An arginine stands among leucines and prolines on the helical surface of this target, a bacterial isopentenyl-diphosphate delta-isomerase. The binder is a 125-residue nanobody. All structures and binding outcomes here are predictions from modeled interfaces, not measurements.

Target sequence: MHDSIVPSELPVDTDEIVLVDEFDRPVGYSSKLPPHQDGGRLHRAFSVFLFDSQGRVLLQQRAAEKYHFGGLWTNACCSHPRRDQPVAEAARARLRYELGIDLPLRPLFSFIYRAEDPESGLTEHELDHIFIGDFDGTPQPRRTEVADWEWADPQALLRDILRRPGRYTPWFRLVLDRVLSEFACRRK

Starting nanobody: QVQLVESGGGLVQAGGSLRLACIASGRTFDIFTMAWFRQAPGKEREFVAAIFWGGGVTYYGESVKGRFTISRDNAKNTVYLQMNRLKPEDTAVYFCAAESPSQVVFNGNFIFGFWGQGTQVTVSS

Residues are numbered sequentially along each chain, not by an antibody scheme. That arginine, the target's Arg173, forms a salt bridge with the binder's Glu99. The nanobody's CDR2 loop lies against target helices around Leu162 and Asp177, while CDR3 runs along the strand carrying Arg114 and Glu116. Each step mutates the best design so far and is compared with it.

## Step 1: F106P

The binder's Phe106, in CDR3, rests against the target's Phe69, Leu72, Gly166, Pro170 and Arg173, and its backbone hydrogen-bonds to that of Glu116. Would the F106P variant be a stronger or a weaker candidate for binding?

Result: Weaker, the model suggests. No reliable pose emerges, so the new contacts are unknown. Proline is smaller and has no backbone NH, which could compromise both packing and strand pairing. The starting design stays.

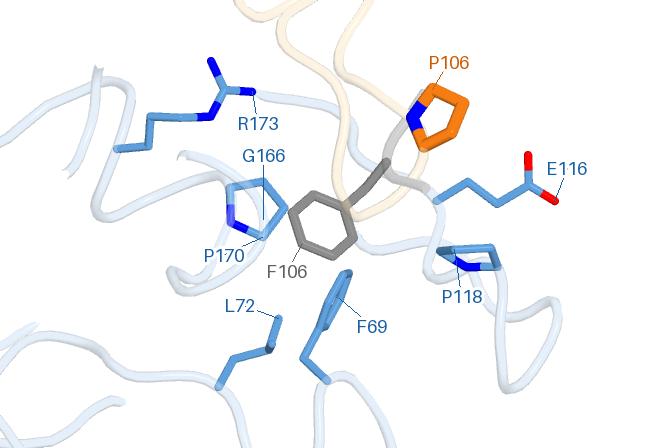
F106P near target Phe69, Leu72 and Glu116, with the old side chain gray, the new one orange and target residues blue. Throughout, dashed lines are the polar contacts of just the one model drawn; some don't hold up in repeat predictions, and the text doesn't count them.

## Step 2: G55S

In CDR2, the binder's Gly55 only grazes the target's Asp177. Is G55S expected to enhance or reduce affinity?

Result: Expected to enhance it greatly. Ser55 hydrogen-bonds to Asp177 through both its backbone and its side chain. A small hydroxyl suits a carboxylate, and the added bonding probably anchors the loop. G55S is carried forward.

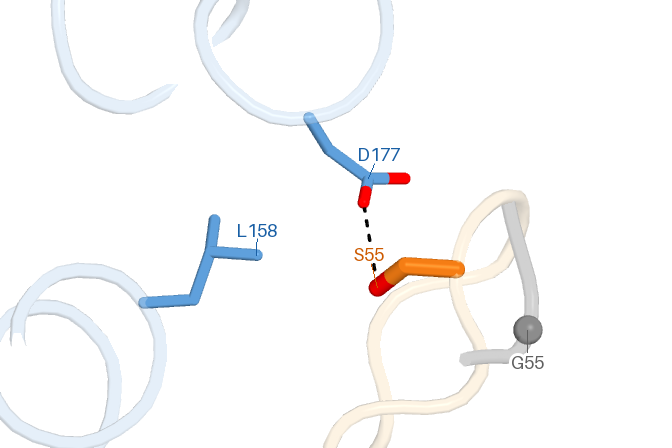
G55S beside target Leu158 and Asp177.

## Step 3: S55P

The binder's Ser55 now holds the target's Asp177 with backbone and side chain. Is the interaction likely to be reinforced by S55P?

Result: No, likely undermined severely. The model finds no trustworthy pose. Proline has neither the hydroxyl nor the backbone NH to offer an aspartate, and its ring may also distort the turn. Serine stays.

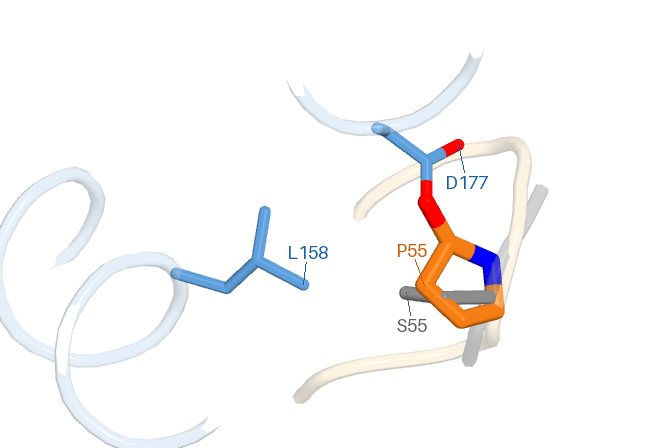
S55P beside target Leu158 and Asp177.

## Step 4: F110L

The binder's Phe110, in CDR3, lies against the target's Pro165 and Arg173. Does F110L make the nanobody a weaker binder?

Result: No, predicted binding is about unchanged. Leu110 keeps Pro165 and trades Arg173 for Leu162, while the binder's Phe32 picks up the target's Val175. Either hydrophobic side chain seems able to cover this patch. The mutation is not kept.

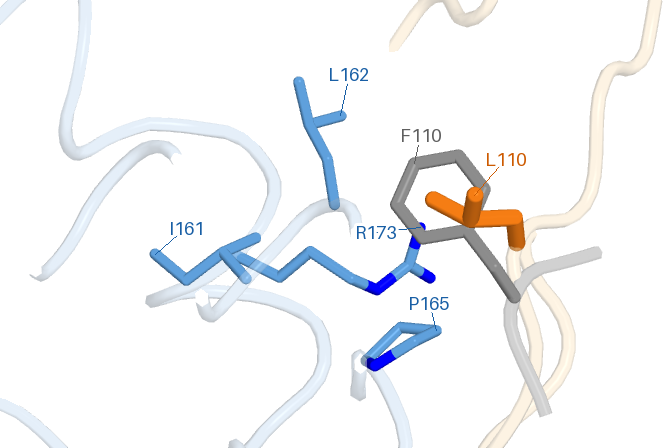
F110L among target Leu162, Pro165 and Arg173.

## Step 5: F32Y

In CDR1, the binder's Phe32 leans on the target's Leu174. Is the F32Y variant a weaker or stronger partner?

Result: Stronger, by prediction. Tyr32 still meets Leu174, and the binder's Pro101 now does too. The hydroxyl has no evident bonding partner, so the reason is uncertain; a more polar tip may suit this spot. F32Y is carried forward.

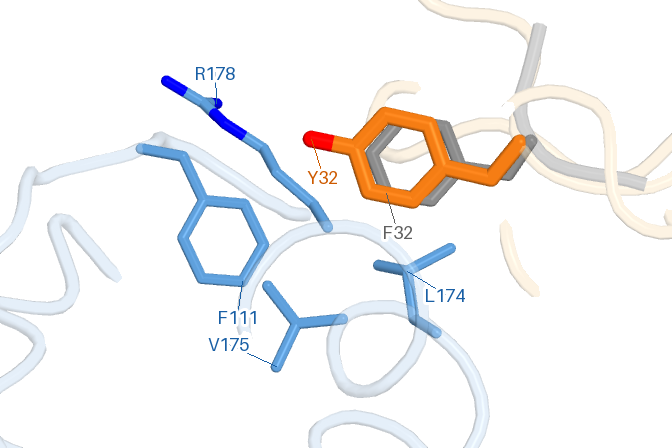
F32Y near target Leu174, Val175 and Arg178.

## Step 6: Y32R

The binder's Tyr32 has its ring against the target's Leu174. Would Y32R give a stronger or a weaker candidate?

Result: Neither; it seems equivalent in the model. Arg32 and the binder's Pro101 both lose Leu174, and the new positive charge lies near the target's Arg178. These changes look unfavorable, so the contacts do not explain the tie. Tyrosine stays, though a ring is apparently not essential.

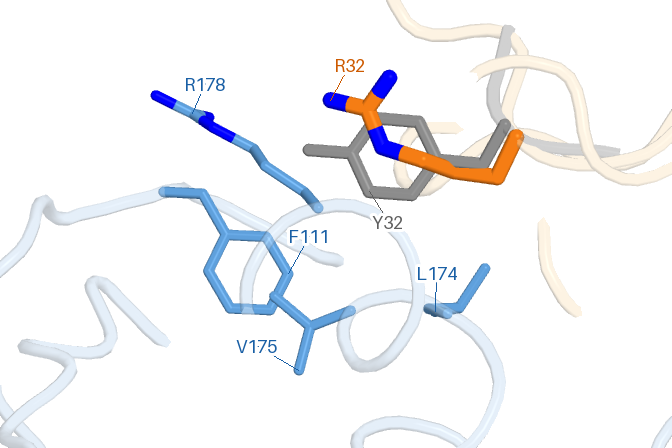
Y32R near target Leu174 and Arg178.

## Step 7: F106I

The binder's Phe106 currently contacts the target's Phe69, Leu72 and Pro170 and pairs with the Glu116 backbone. Is F106I expected to enhance or reduce affinity?

Result: Expected to do neither. Ile106 gives up Leu72, keeps Phe69 and Pro170, and settles against Glu116 and Asp117. Unlike proline, it can donate a backbone hydrogen bond, and the pairing survives, which may explain the tolerance. Phenylalanine stays.

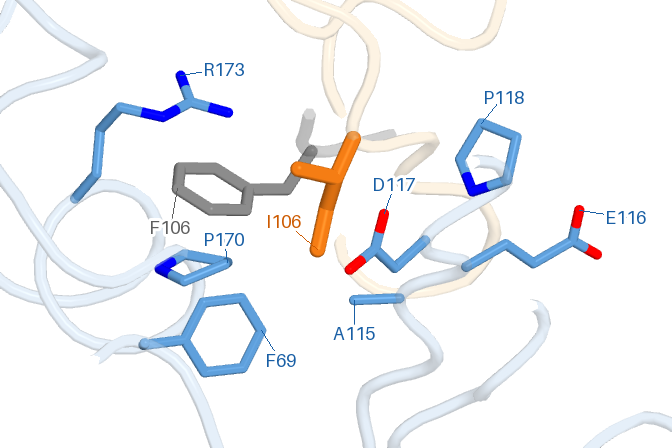
F106I among target Phe69, Glu116, Asp117 and Pro170.

## Step 8: E99I

The binder's Glu99, in CDR3, makes the salt bridge to the target's Arg173 and touches Leu174. Is the interaction likely to be reinforced by E99I?

Result: No, likely undermined. Ile99 has no lasting contact with the target. The binder's Phe52 also loses target Ile161, and its Val104 loses the backbone bond to target Arg114. The charge pair probably helps seat the wider interface, so Glu99 stays.

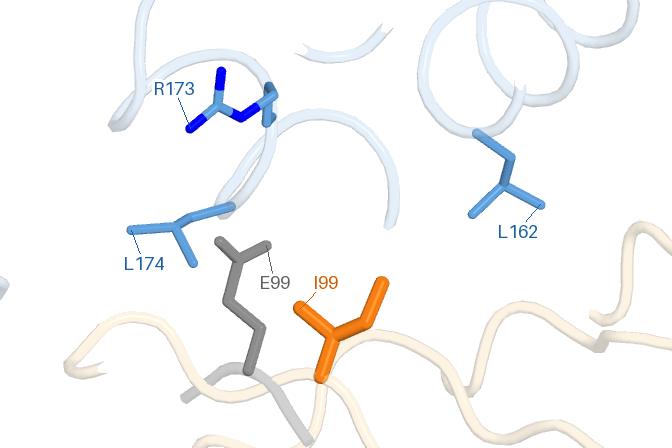
E99I near target Arg173 and Leu174.

## Step 9: Y32F/F106I/N107I

The binder's Tyr32 touches target Leu174, and its Asn107 touches target Pro118. Its Phe106 meets Phe69, Leu72, Pro170 and the Glu116 backbone. Does Y32F/F106I/N107I make a weaker binder?

Result: Yes, weaker in the prediction. Phe32 loses steady contact, Ile106 retains only Phe69 and Pro170, and Ile107 just brushes Pro118. The binder's Ile111 gains target Pro165 and Arg173, but its Pro101, Val105 and Phe110 all lose packing.

F106I alone was neutral, whereas Y32F undoes an earlier gain and is a plausible contributor. N107I is untested alone, so blame cannot be assigned firmly. None is kept.

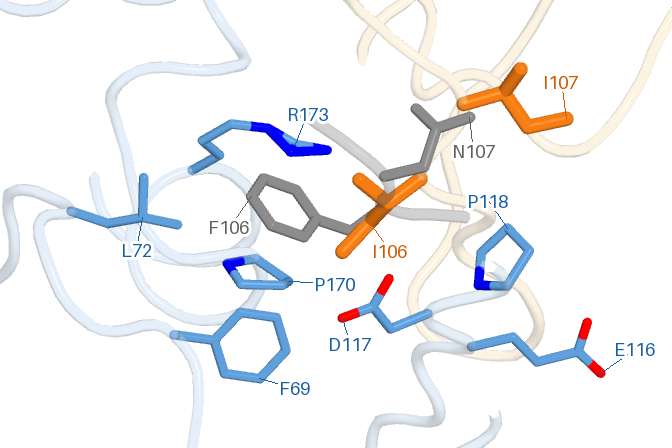
F106I/N107I near target Phe69, Glu116, Pro118 and Pro170.

## Step 10: I111V

The binder's Ile111, in CDR3, makes only glancing contact with the target's Arg173. Is the I111V variant a weaker or stronger partner?

Result: Apparently neither, as modeled. Val111 is just as loosely engaged, so trimming a carbon probably removes little that matters. The best design so far is unchanged.

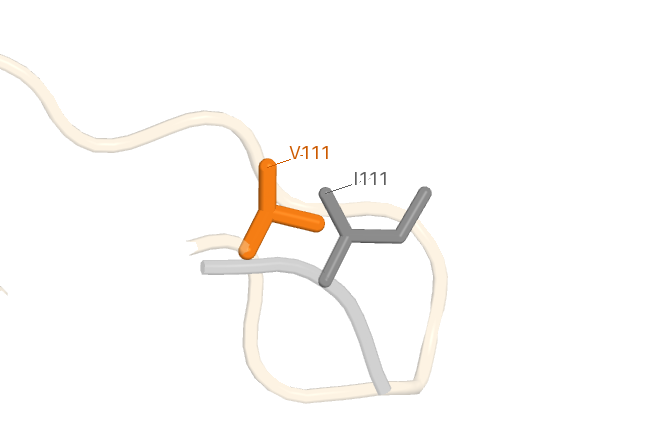
I111V, with no target residue close enough to be drawn.

## Step 11: G54I

The binder's Gly54, in CDR2, hydrogen-bonds through its backbone to the target's Asp177. Would G54I give a stronger or a weaker candidate?

Result: Stronger, the model suggests. Ile54 preserves that bond and adds packing against the target's Arg178. Arginine has a hydrocarbon stem beneath its charged tip, a likely resting place for isoleucine. G54I is carried forward.

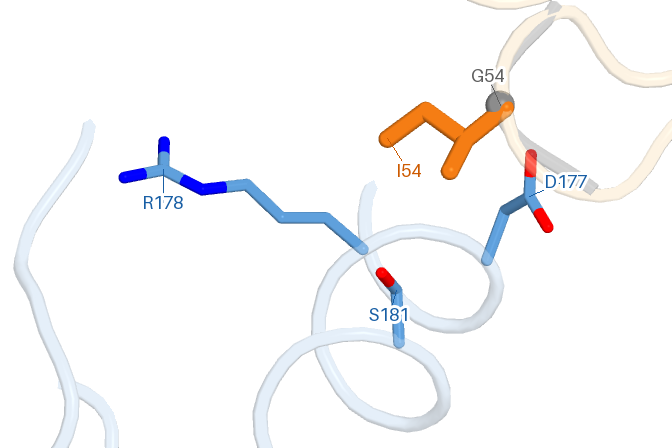
G54I beside target Asp177, Arg178 and Ser181.

## Step 12: Q103R

In CDR3, the binder's Gln103 skims the target's Arg114. Is Q103R expected to enhance or reduce affinity?

Result: Expected to do neither. Arg103 forms a salt bridge with the target's Glu116, and the binder's Ile54 gains packing on Asp177. A charge pair that competes with water often yields little, which may be the case here. The mutation is set aside.

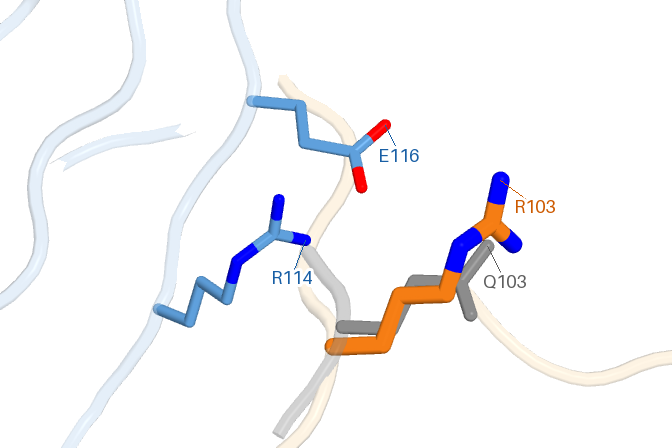
Q103R near target Arg114 and Glu116.

## Step 13: I51Y

The binder's Ile51, in CDR2, has only a slight contact with the target's Leu162. Is the interaction likely to be reinforced by I51Y?

Result: No, likely undermined. Tyr51 finds no stable target contact, and packing on target Arg159 passes from the binder's Val57 to its Tyr59. Position 51 usually faces into a nanobody's fold, so a bulky ring may displace the loop. Isoleucine stays.

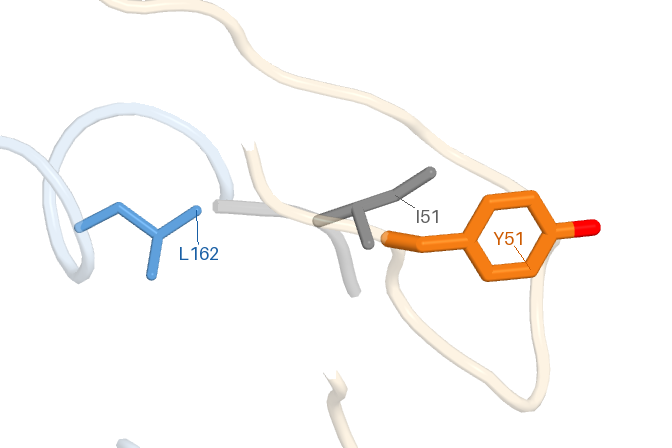
I51Y near target Leu162.

## Step 14: Y59W/P101Y/N109T

The binder's Tyr59 covers target Leu162 and Arg163. Its Pro101 touches target Tyr113 and bonds to the Arg114 backbone, while its Asn109 grazes target Pro165 and Gly166. Does Y59W/P101Y/N109T make a weaker binder?

Result: No, computed binding is much the same. Trp59 keeps the same partners. Tyr101 keeps the backbone bond but shifts onto target Phe111 and Leu174, and Thr109 remains peripheral.

The binder's Gly108 gains a backbone bond to target Gly166, and its Phe110 replaces Ala50 on target Leu162, while Glu99 loses target Leu174. Gains and losses may cancel, but the individual effects cannot be separated. None is kept.

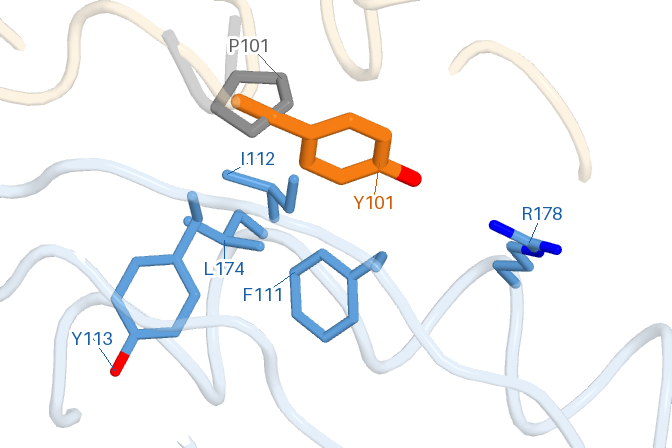
P101Y near target Phe111, Tyr113 and Leu174.

## Step 15: F106I

In the design that now carries Ile54, the binder's Phe106 touches target Phe69 and Leu72 and pairs with the Glu116 backbone. Is F106I a weaker or stronger partner in this setting?

Result: Apparently neither, by prediction. Ile106 again exchanges Leu72 for Glu116 and Asp117, retaining Phe69 and the backbone bond. The binder's Ile111 gains target Pro165. The repeat suggests that this position does not need an aromatic ring, though phenylalanine stays.

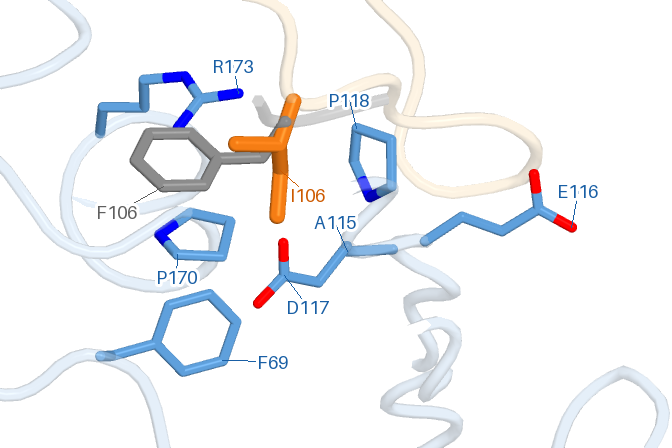
F106I among target Phe69, Glu116 and Asp117.

## Step 16: Q103R/I111D/F112Y

In CDR3, the binder's Gln103 lightly touches the target's Arg114, while its Ile111 and Phe112 have no persistent target contacts. Would Q103R/I111D/F112Y give a stronger or a weaker candidate?

Result: Stronger, the model suggests. Arg103 only brushes Arg114, without its earlier salt bridge, and neither Asp111 nor Tyr112 engages the target steadily. The contacts do not explain the gain. Q103R alone was neutral, so one or both of the others probably contribute, perhaps through loop shape. All three are carried forward.

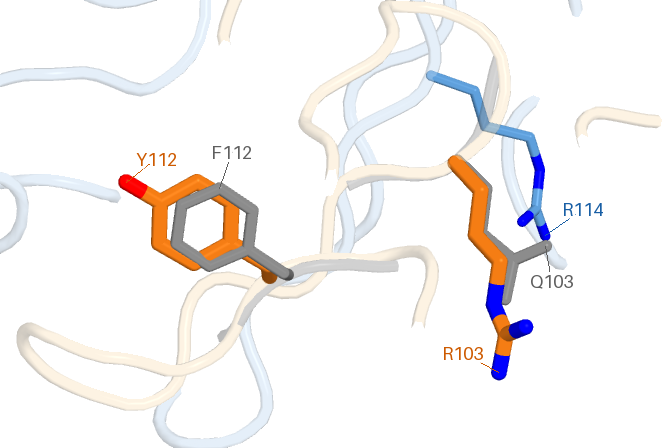
Q103R/F112Y with target Arg114.

## Step 17: Y59I

The binder's Tyr59, beside the CDR2 turn, lies across the target's Leu162 and Arg163. Is Y59I expected to enhance or reduce affinity?

Result: Expected to reduce it. Ile59 touches the same residues, and the binder's Pro101 gains target Phe111, so no lost partner accounts for the drop. A flat ring may cover the leucine and arginine more fully, consistent with tryptophan's presence in the neutral variant of step 14. Tyrosine stays.

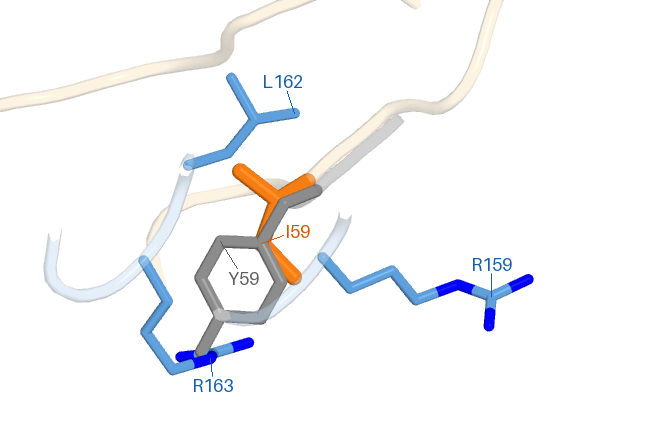
Y59I against target Arg159, Leu162 and Arg163.

## What this target wants

The best design overall comes from step 16 and carries F32Y/G54I/G55S/Q103R/I111D/F112Y. Its interface is modeled with confidence, and it is predicted to bind far better than the start.

Final nanobody: QVQLVESGGGLVQAGGSLRLACIASGRTFDIYTMAWFRQAPGKEREFVAAIFWISGVTYYGESVKGRFTISRDNAKNTVYLQMNRLKPEDTAVYFCAAESPSRVVFNGNFDYGFWGQGTQVTVSS

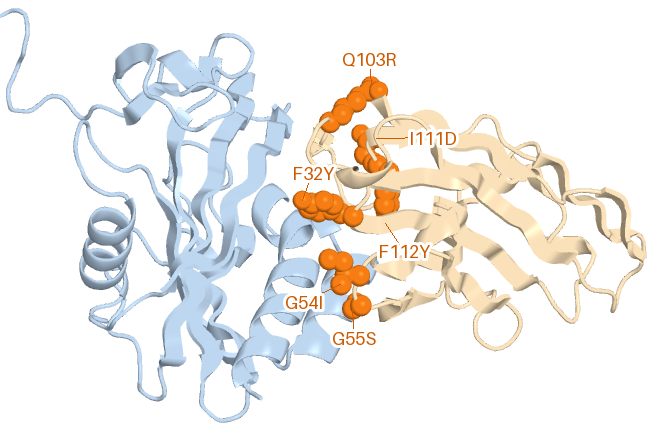
The final complex, with the target pale blue, the binder pale orange and side chains that differ from the start as orange spheres.

In CDR2, the predictions favor a small hydrogen-bond donor at binder position 55 facing target Asp177, the largest single gain. They favor a hydrophobic side chain at 54 against target Arg178 and an aromatic one at 59 over target Leu162 and Arg163. The binder's Ala50, Phe52 and Val57, never mutated here, complete the packing around target Leu158 and Leu162.

In CDR3, they favor an acid at binder position 99 opposite target Arg173, and backbone pairing from positions 101, 104 and 106 to target Arg114 and Glu116. Either phenylalanine or isoleucine serves at 106, beside target Phe69. The Arg103, Asp111 and Tyr112 combination is favored as a set, for unclear reasons. In CDR1, tyrosine at 32 is preferred to phenylalanine, with arginine about equal to tyrosine.

The predictions argue against proline at binder positions 55 and 106, a bulky ring at 51, and isoleucine in place of Glu99 or Tyr59.